Nanobody variants against Immunity protein 7

The target was Immunity protein 7 of a polymorphic toxin system from Streptosporangiales.

Target sequence (possibly one domain of the protein): MGIWVYIRGWLEFSGQREEAERIIRQGEIQGWTFPSGGWLDAACYARAVREHEVHEVLEQVRQIAMLPAIDEDDDRVCGLFLAFHEVHGQTEWQVRDGELIVGPAPPRYDYLRR

Starting nanobody, numbered sequentially rather than by an antibody scheme: EVQLLESGGGLVQPGGSLRLSCAASGFTFSRYQMSWVRQAPGKGPEWVSAISDSGKTIDYADSVKGRFTISRDNSKNTLYLQMNSLRAEDTAVYYCAKDGVFITYWEEYRGQGTLVTVSS

Structure prediction before any mutation:
Amino acid sequence: MGIWVYIRGWLEFSGQREEAERIIRQGEIQGWTFPSGGWLDAACYARAVREHEVHEVLEQVRQIAMLPAIDEDDDRVCGLFLAFHEVHGQTEWQVRDGELIVGPAPPRYDYLRR
Amino acid sequence: EVQLLESGGGLVQPGGSLRLSCAASGFTFSRYQMSWVRQAPGKGPEWVSAISDSGKTIDYADSVKGRFTISRDNSKNTLYLQMNSLRAEDTAVYYCAKDGVFITYWEEYRGQGTLVTVSS
Repeated sequence: MGIWVYIRGWLEFSGQREEAERIIRQGEIQGWTFPSGGWLDAACYARAVREHEVHEVLEQVRQIAMLPAIDEDDDRVCGLFLAFHEVHGQTEWQVRDGELIVGPAPPRYDYLRR
Repeated sequence: EVQLLESGGGLVQPGGSLRLSCAASGFTFSRYQMSWVRQAPGKGPEWVSAISDSGKTIDYADSVKGRFTISRDNSKNTLYLQMNSLRAEDTAVYYCAKDGVFITYWEEYRGQGTLVTVSS
């Protein structure tokens, strides 16, 4: 019986979508959806993964977080993920400023726990 | 093998200061986020602060904001925590932890800890 981690989140792009799609297609990680209809350029992620697979998801998100700004305002990819470990608790993954940083999820998000 | 060695703890009066260090080996330190976690007697672990691999992105627990400063020196494979304006509730064993998955694996990726006691 394996331990599962439930990962949910999204990324918002300012022109980096095509390169983000290439990074996603090159990996073996599933769970990404690119919503259509509207002006928000985003990718959504929702998937239960095995505990040992979390690192691969983190690395893919980190690669996308590092994509350079391509507009005049230096807008980078931004986003937020919540990762719910079945046993040990919840983490928050912040994508901002060209980086990914992971910390504990604030208790106000506990209602999203599976 | 990942090794983390915390130091700098001790006994200090309220309002005092301490600087903690964490020496890292067995992995490429500059490629990983590092964190400080503390555990008071009889309590579960409490996340204190995190710093990105480059050192540019930093986050703190609300309870320590404005009093504690996390930093790192990637050339020396060392993580630091400057603790100012210490309070009795800061009394705990302080651990450094590799990576950002400390809730999942922190017990495998932490050091032995260094005790900070804040007492009159």

All structures and binding effects described here were predicted by computation, not measured.

Mutant 1. Q33N+D59N+F102L was made in the starting nanobody, the first parent sequence. Binder Gln33 (CDR1) had rested against target Ile101 and Val102, hydrogen-bonding to the latter's backbone. Binder Asp59 (CDR2) had hydrogen-bonded to target Gln94, while Phe102 (CDR3) had no stable partner. The prediction flagged the mutant as probably far looser, and it was dropped. No reliable pose emerged. The shorter Asn33 may have failed to reach the target backbone, but no mutation was tested alone.

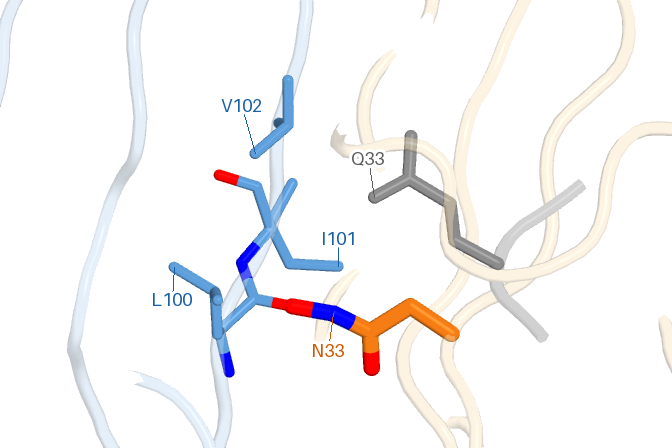
Q33N beside target Leu100, Ile101 and Val102, with the old side chain gray, the new one orange and target residues blue. These views use one predicted model apiece and draw its polar contacts as dashes; the text goes by what most predictions agree on, which may be fewer bonds.

Mutant 2. D53G removed a CDR2 carboxylate that lay close to the acidic target Glu99. Under this mutation, predicted affinity rose, and the mutant became the parent sequence. The Gly53 backbone hydrogen-bonded to Glu99, and the pose shifted, bringing binder Arg31 onto target Met66 and binder Tyr32 onto target Glu59. Binder Ala50 left target Ile101, and binder Thr57 lost its bonds to Glu99. Relief of both repulsion and crowding probably helped.

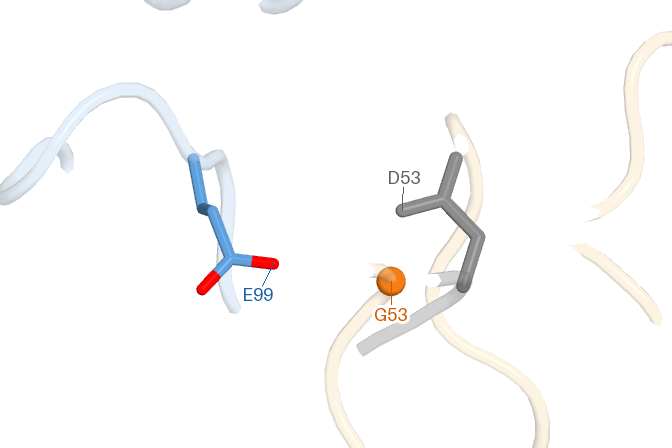
D53G beside target Glu99.

Mutant 3. T57H replaced a CDR2 threonine that leaned on target Ile101. It yielded a binder expected to grip more firmly and was carried forward. His57 kept that contact, lay against target Arg96 and hydrogen-bonded to target Asp97. The imidazole ring likely offered more reach and a well-placed donor.

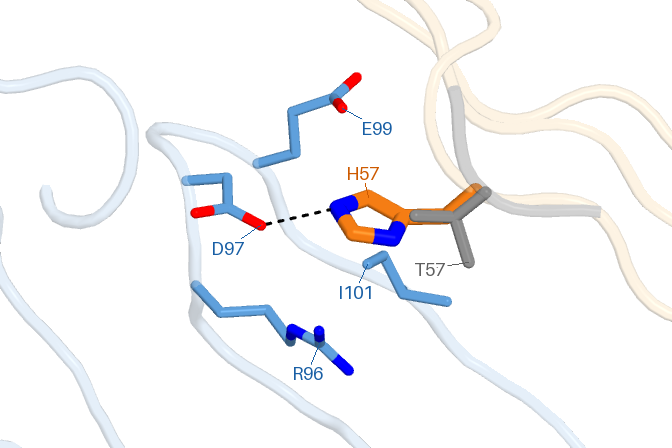
T57H with target Arg96, Asp97, Glu99 and Ile101.

Mutant 4. R31W+I103S+W106I altered CDR1 and CDR3. Binder Arg31 had contacted target Met66, binder Ile103 had grazed target His88, and Trp106 had no lasting contact. The mutant was flagged as probably tighter in the prediction and became the parent sequence. Trp31 lay on Met66, while Ser103 and Ile106 had no stable partners. In a shifted pose, binder Val101 gained target Thr91 and Pro104, and binder Phe102 left Pro104 and gained target Ala83. CDR3 contacts with target Glu51 and Leu58 were lost. An indole suits methionine, but the CDR3 changes may have mattered as much.

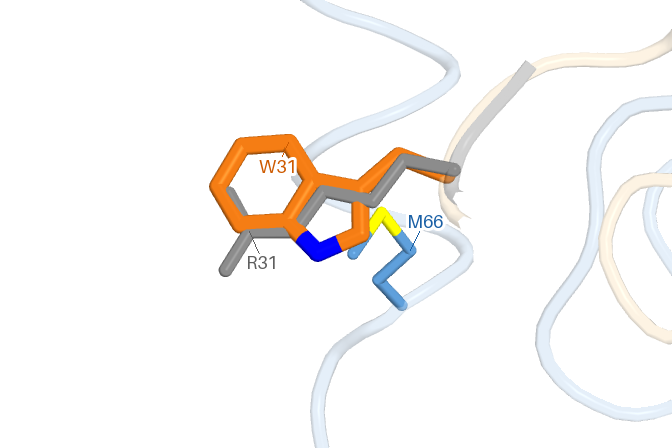
R31W beside target Met66.

Mutant 5. G53H added a ring where the binder's glycine backbone bonded to target Glu99. Computed affinity fell sharply, and glycine was retained. His53 kept the backbone bond and added packing and another hydrogen bond with Glu99, while binder Val101 lost target Pro104. These contacts hardly explain so large a drop; the loop may need glycine's small size or flexibility.

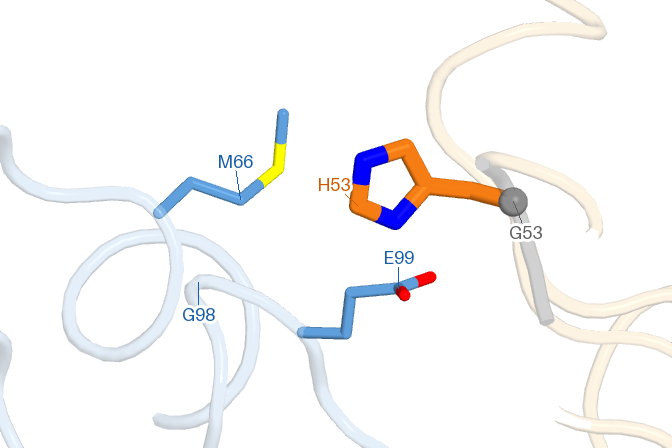
G53H with target Met66, Gly98 and Glu99.

Mutant 6. G53K put a positive charge at the same binder glycine, next to target Glu99. The resulting binder was predicted to hold less firmly than the parent sequence and was set aside. Lys53 preserved the backbone bond and lay against Glu99, but binder Phe102 lost target Ala83 and Trp93. Size or backbone geometry apparently mattered more here than complementary charge.

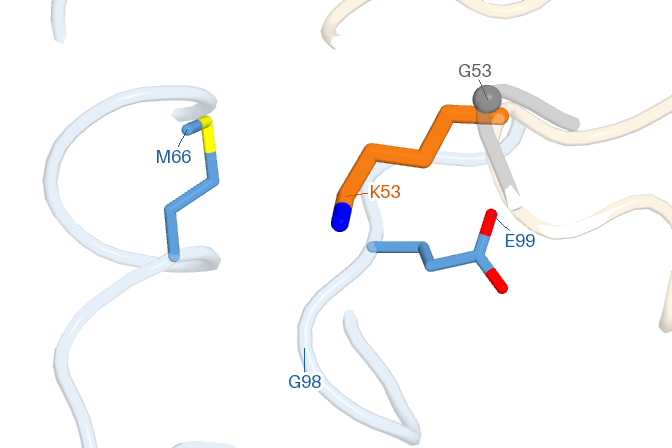
G53K with target Met66, Gly98 and Glu99.

Mutant 7. S54G removed a CDR2 serine that bonded to target Glu99 through both backbone and hydroxyl. Modelling flagged it as probably much looser, and serine stayed. Only the backbone bond survived; binder Gln33 also lost target Ile101, and binder Phe102 lost target Ala83. The hydroxyl likely helped anchor CDR2 to the carboxylate.

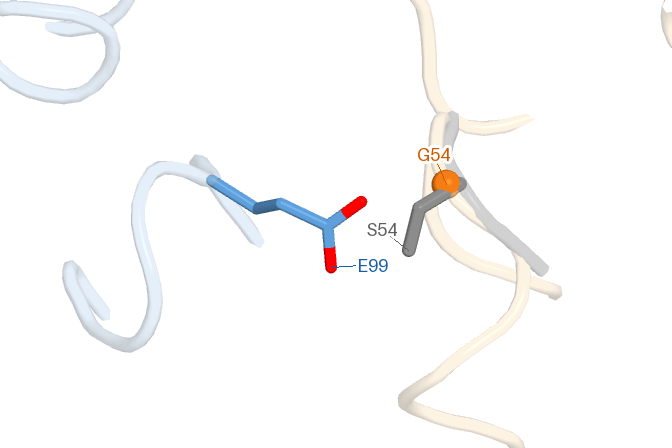
S54G beside target Glu99.

Mutant 8. Y32V+F102Y+Y105R changed three binder aromatics. Tyr32 had hydrogen-bonded to target Glu59 and lain against it and Arg62. Phe102 had nestled among target Val54, Ala83, His85, Thr91 and Trp93, and Tyr105 had met target His88. Under these mutations, predicted affinity declined, and none was kept. Val32 retained only Arg62, Tyr102 merely brushed His88, and Arg105 hydrogen-bonded to His88. The largely nonpolar pocket may have excluded the added hydroxyl, although this effect was not isolated.

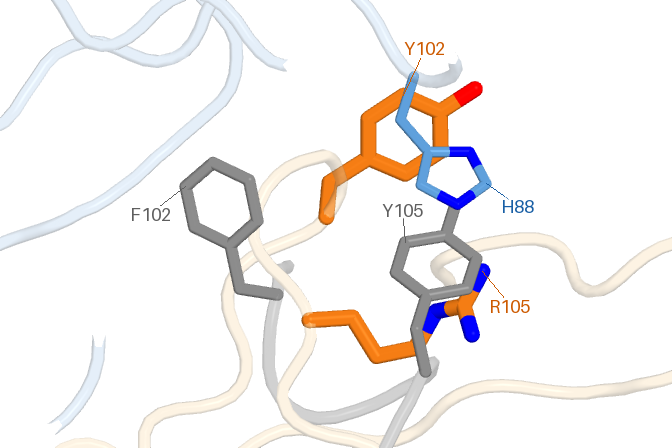
F102Y and Y105R near target His88, with the old binder superimposed on the new pose.

Mutant 9. V101D placed an acid where a CDR3 valine contacted target Thr91, Gly103 and Pro104. It gave a binder with a weaker computed grip and was discarded. Asp101 only skimmed target Thr91 and Val102. The pose moved, and binder Gln33 and framework Trp47 lost their packing on the target strand spanning Ile101 to Pro104. Burying a charge against this surface was probably costly.

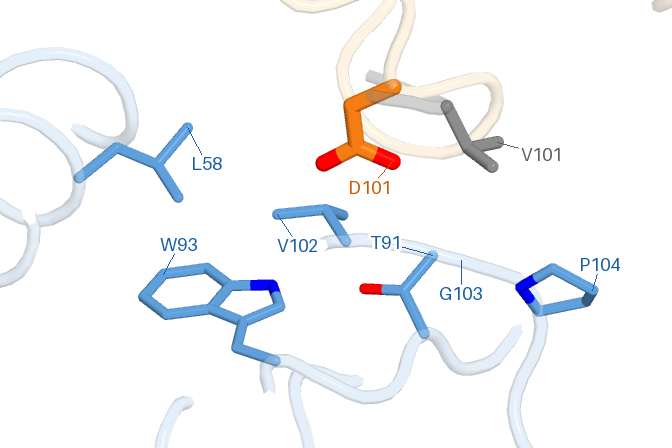
V101D with target Leu58, Thr91, Trp93, Val102, Gly103 and Pro104.

Mutant 10. S52G removed another CDR2 hydroxyl bonded to target Glu99. The prediction marked it as probably looser, so the parent sequence stood. Gly52 made only marginal contact with target Glu99 and Ile101, and CDR3 lost some packing on target Ala83, Thr91 and Trp93. The serine's bond may have steadied the wider interface.

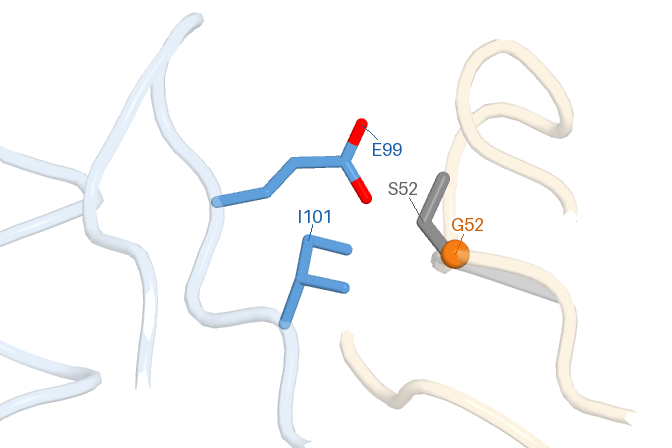
S52G with target Glu99 and Ile101.

Mutant 11. H57E replaced the binder histidine that bonded to target Asp97 and rested on target Ile101. Modelled affinity went down, and histidine was kept. Glu57 still touched Ile101 and formed a salt bridge with target Arg96, but sat near Asp97, while binder Phe102 lost target Ala83 and Trp93. Trading a hydrogen bond for repulsion likely outweighed the salt bridge.

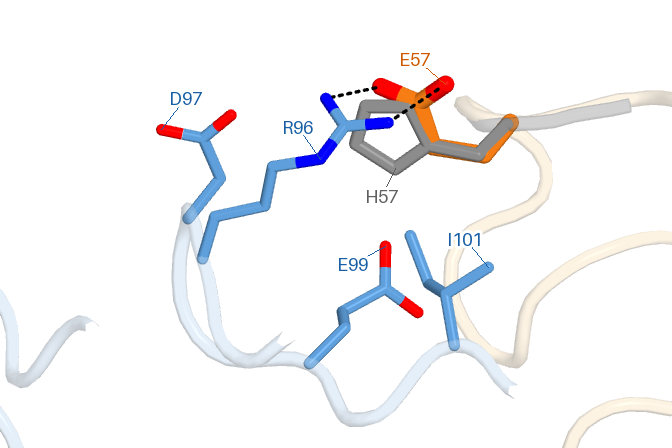
H57E with target Arg96, Asp97, Glu99 and Ile101.

Mutant 12. S54A+H57R+G100E changed binder Ser54, which bonded to target Glu99, binder His57, which engaged target Asp97 and Ile101, and CDR3 Gly100, which grazed target Val102. The combination yielded a binder predicted to grip far less firmly and was dropped. Ala54 kept only the backbone bond. Arg57 bonded to target Gln94 instead of Asp97 and pressed against the similarly charged target Arg96, while Glu100 reached target Leu58. The missing hydroxyl and the repulsion could both have contributed.

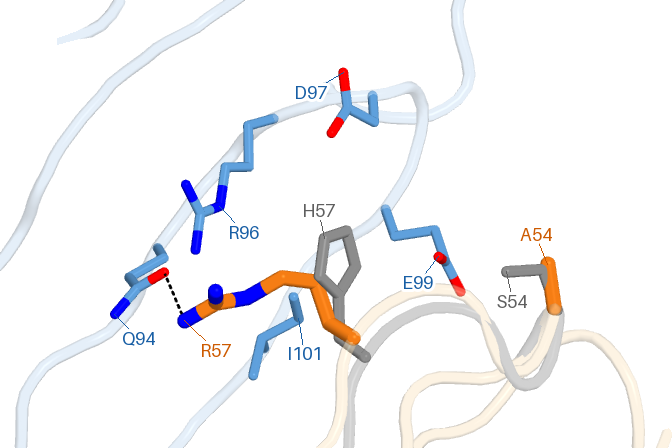
H57R and S54A with target Gln94, Arg96, Asp97, Glu99 and Ile101.

Mutant 13. Y32T+Y105N+Y109L replaced three binder tyrosines: Tyr32 on target Glu59 and Arg62, Tyr105 on target His88, and Tyr109 on target His55. Computation flagged the set as probably far looser, and it was not adopted. Thr32 scarcely reached Arg62, Asn105 bonded to target Glu51, and Leu109 touched His55 without tyrosine's hydrogen bond. Binder Val101 lost target Thr91, Gly103 and Pro104. The smaller side chains may together have unseated CDR1 and CDR3.

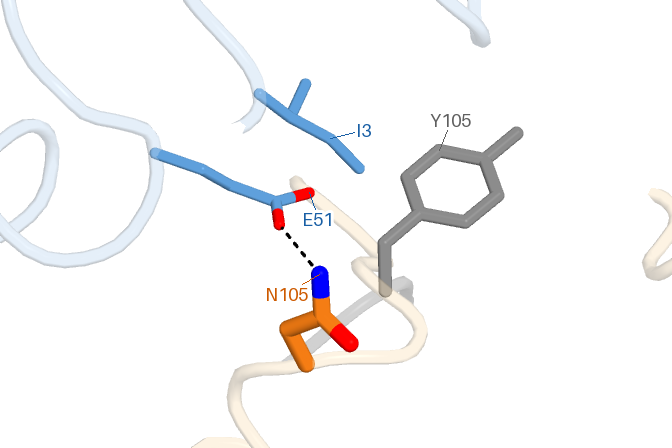
Y105N near target Ile3 and Glu51, with the old binder superimposed on the new pose.

Mutant 14. Y109R changed only the CDR3 tyrosine that lay against target His55 and hydrogen-bonded to it. Predicted affinity held about steady, and the parent sequence was retained. Arg109 had no persistent target contact, suggesting that the His55 interaction contributed little.

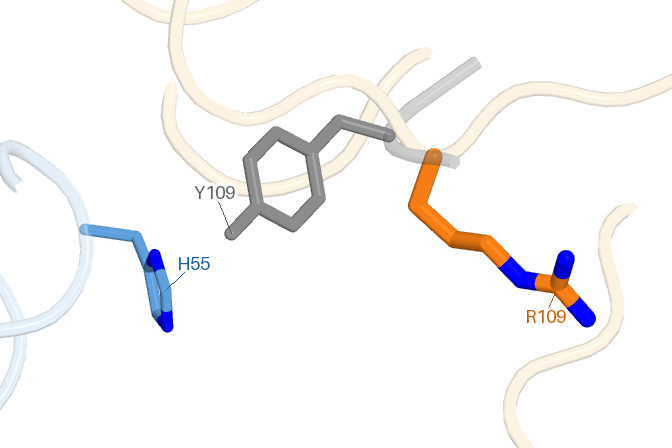
Y109R beside target His55.

Mutant 15. Y32R replaced the CDR1 tyrosine spanning target Glu59 and Arg62. It produced a binder expected to hold less firmly and was not kept. Arg32 formed a salt bridge with Glu59 but lay against the positive Arg62. A neutral ring probably suited this mixed-charge helix surface better, engaging both residues without repelling either.

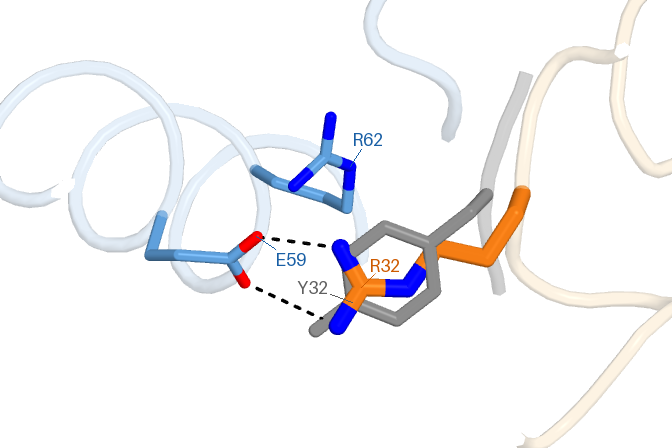
Y32R with target Glu59 and Arg62.

Mutant 16. W31I+Y32G+G100L altered binder Trp31 on target Met66, binder Tyr32 on target Glu59 and Arg62, and binder Gly100 near target Val102. The prediction flagged it as probably much looser, leaving the parent sequence unchanged. Ile31 still met Met66, but Gly32 lost Glu59 and only brushed Arg62, and Leu100 added no real packing. CDR3 also lost some contact with target Ala83, Thr91 and Trp93. Removal of the Tyr32 ring was a plausible cause, though inseparable from the other mutations.

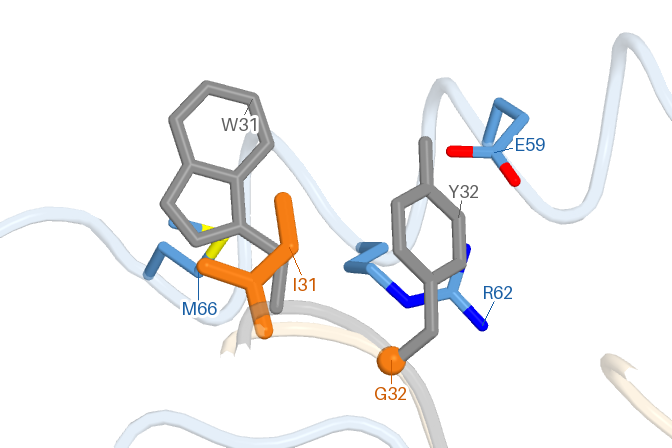
W31I and Y32G with target Glu59, Arg62 and Met66.

Mutant 17. H57Y+V101L+Y105L changed binder His57 at target Asp97 and Ile101, binder Val101 at target Thr91, Gly103 and Pro104, and binder Tyr105 at target His88. Under these mutations, computed affinity stayed about the same, and the parent sequence was kept. Tyr57 preserved the Asp97 bond and Ile101 contact and also touched target Arg96. Leu101 kept only Thr91, Leu105 stayed on His88, and binder Lys56 gained a salt bridge with Asp97. Each replacement may have been tolerated, or gains may have offset losses.

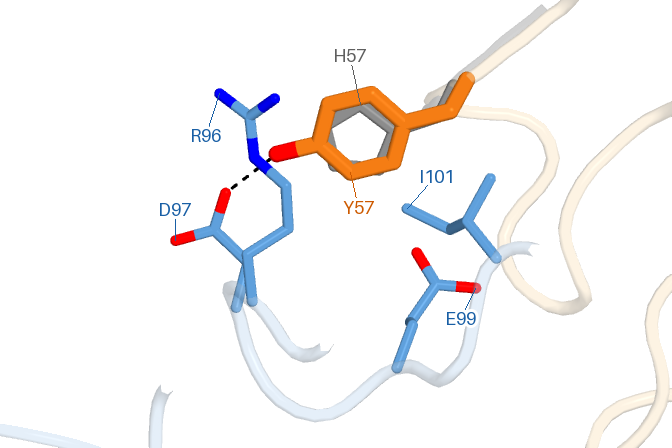
H57Y with target Arg96, Asp97, Glu99 and Ile101.

The best design overall was mutant 4, carrying R31W+D53G+T57H+I103S+W106I. It was predicted to bind far better than the starting nanobody, with a confidently modelled interface.

Final sequence: EVQLLESGGGLVQPGGSLRLSCAASGFTFSWYQMSWVRQAPGKGPEWVSAISGSGKHIDYADSVKGRFTISRDNSKNTLYLQMNSLRAEDTAVYYCAKDGVFSTYIEEYRGQGTLVTVSS

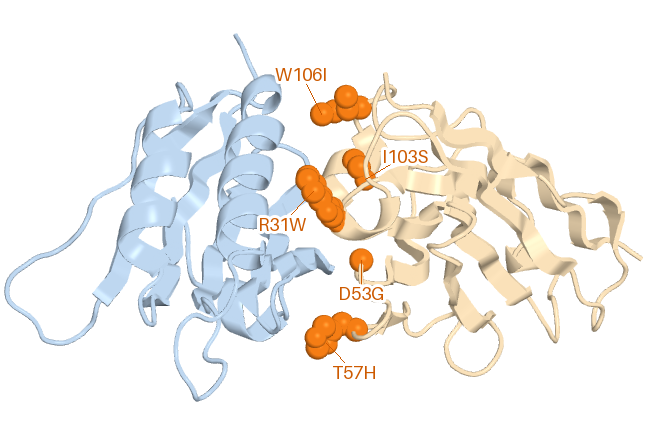
The final complex, with the target pale blue, the binder pale orange and side chains that differ from the start as orange spheres.

The predictions favored a CDR2 that surrounded target Glu99 with hydrogen bonds, using serines at binder positions 52 and 54 and glycine at 53. At binder position 57 they favored a ring able to bond to target Asp97 while covering Ile101: histidine, or possibly tyrosine. In CDR1, the preferred design placed Tyr32 across target Glu59 and Arg62, Trp31 on target Met66 and Gln33 at the backbone of target Val102, although the last two positions were never varied alone. In CDR3, it used nonpolar Val101 against target Thr91 and Pro104, and Phe102, also varied only in combinations, in the pocket around target Ala83 and Trp93. Binder Tyr109 appeared replaceable. The predictions disfavored bulk or charge at binder position 53, loss of either serine hydroxyl, acids at 57 or 101, and arginine at 32. New salt bridges did not pay off where they also brought like charges together.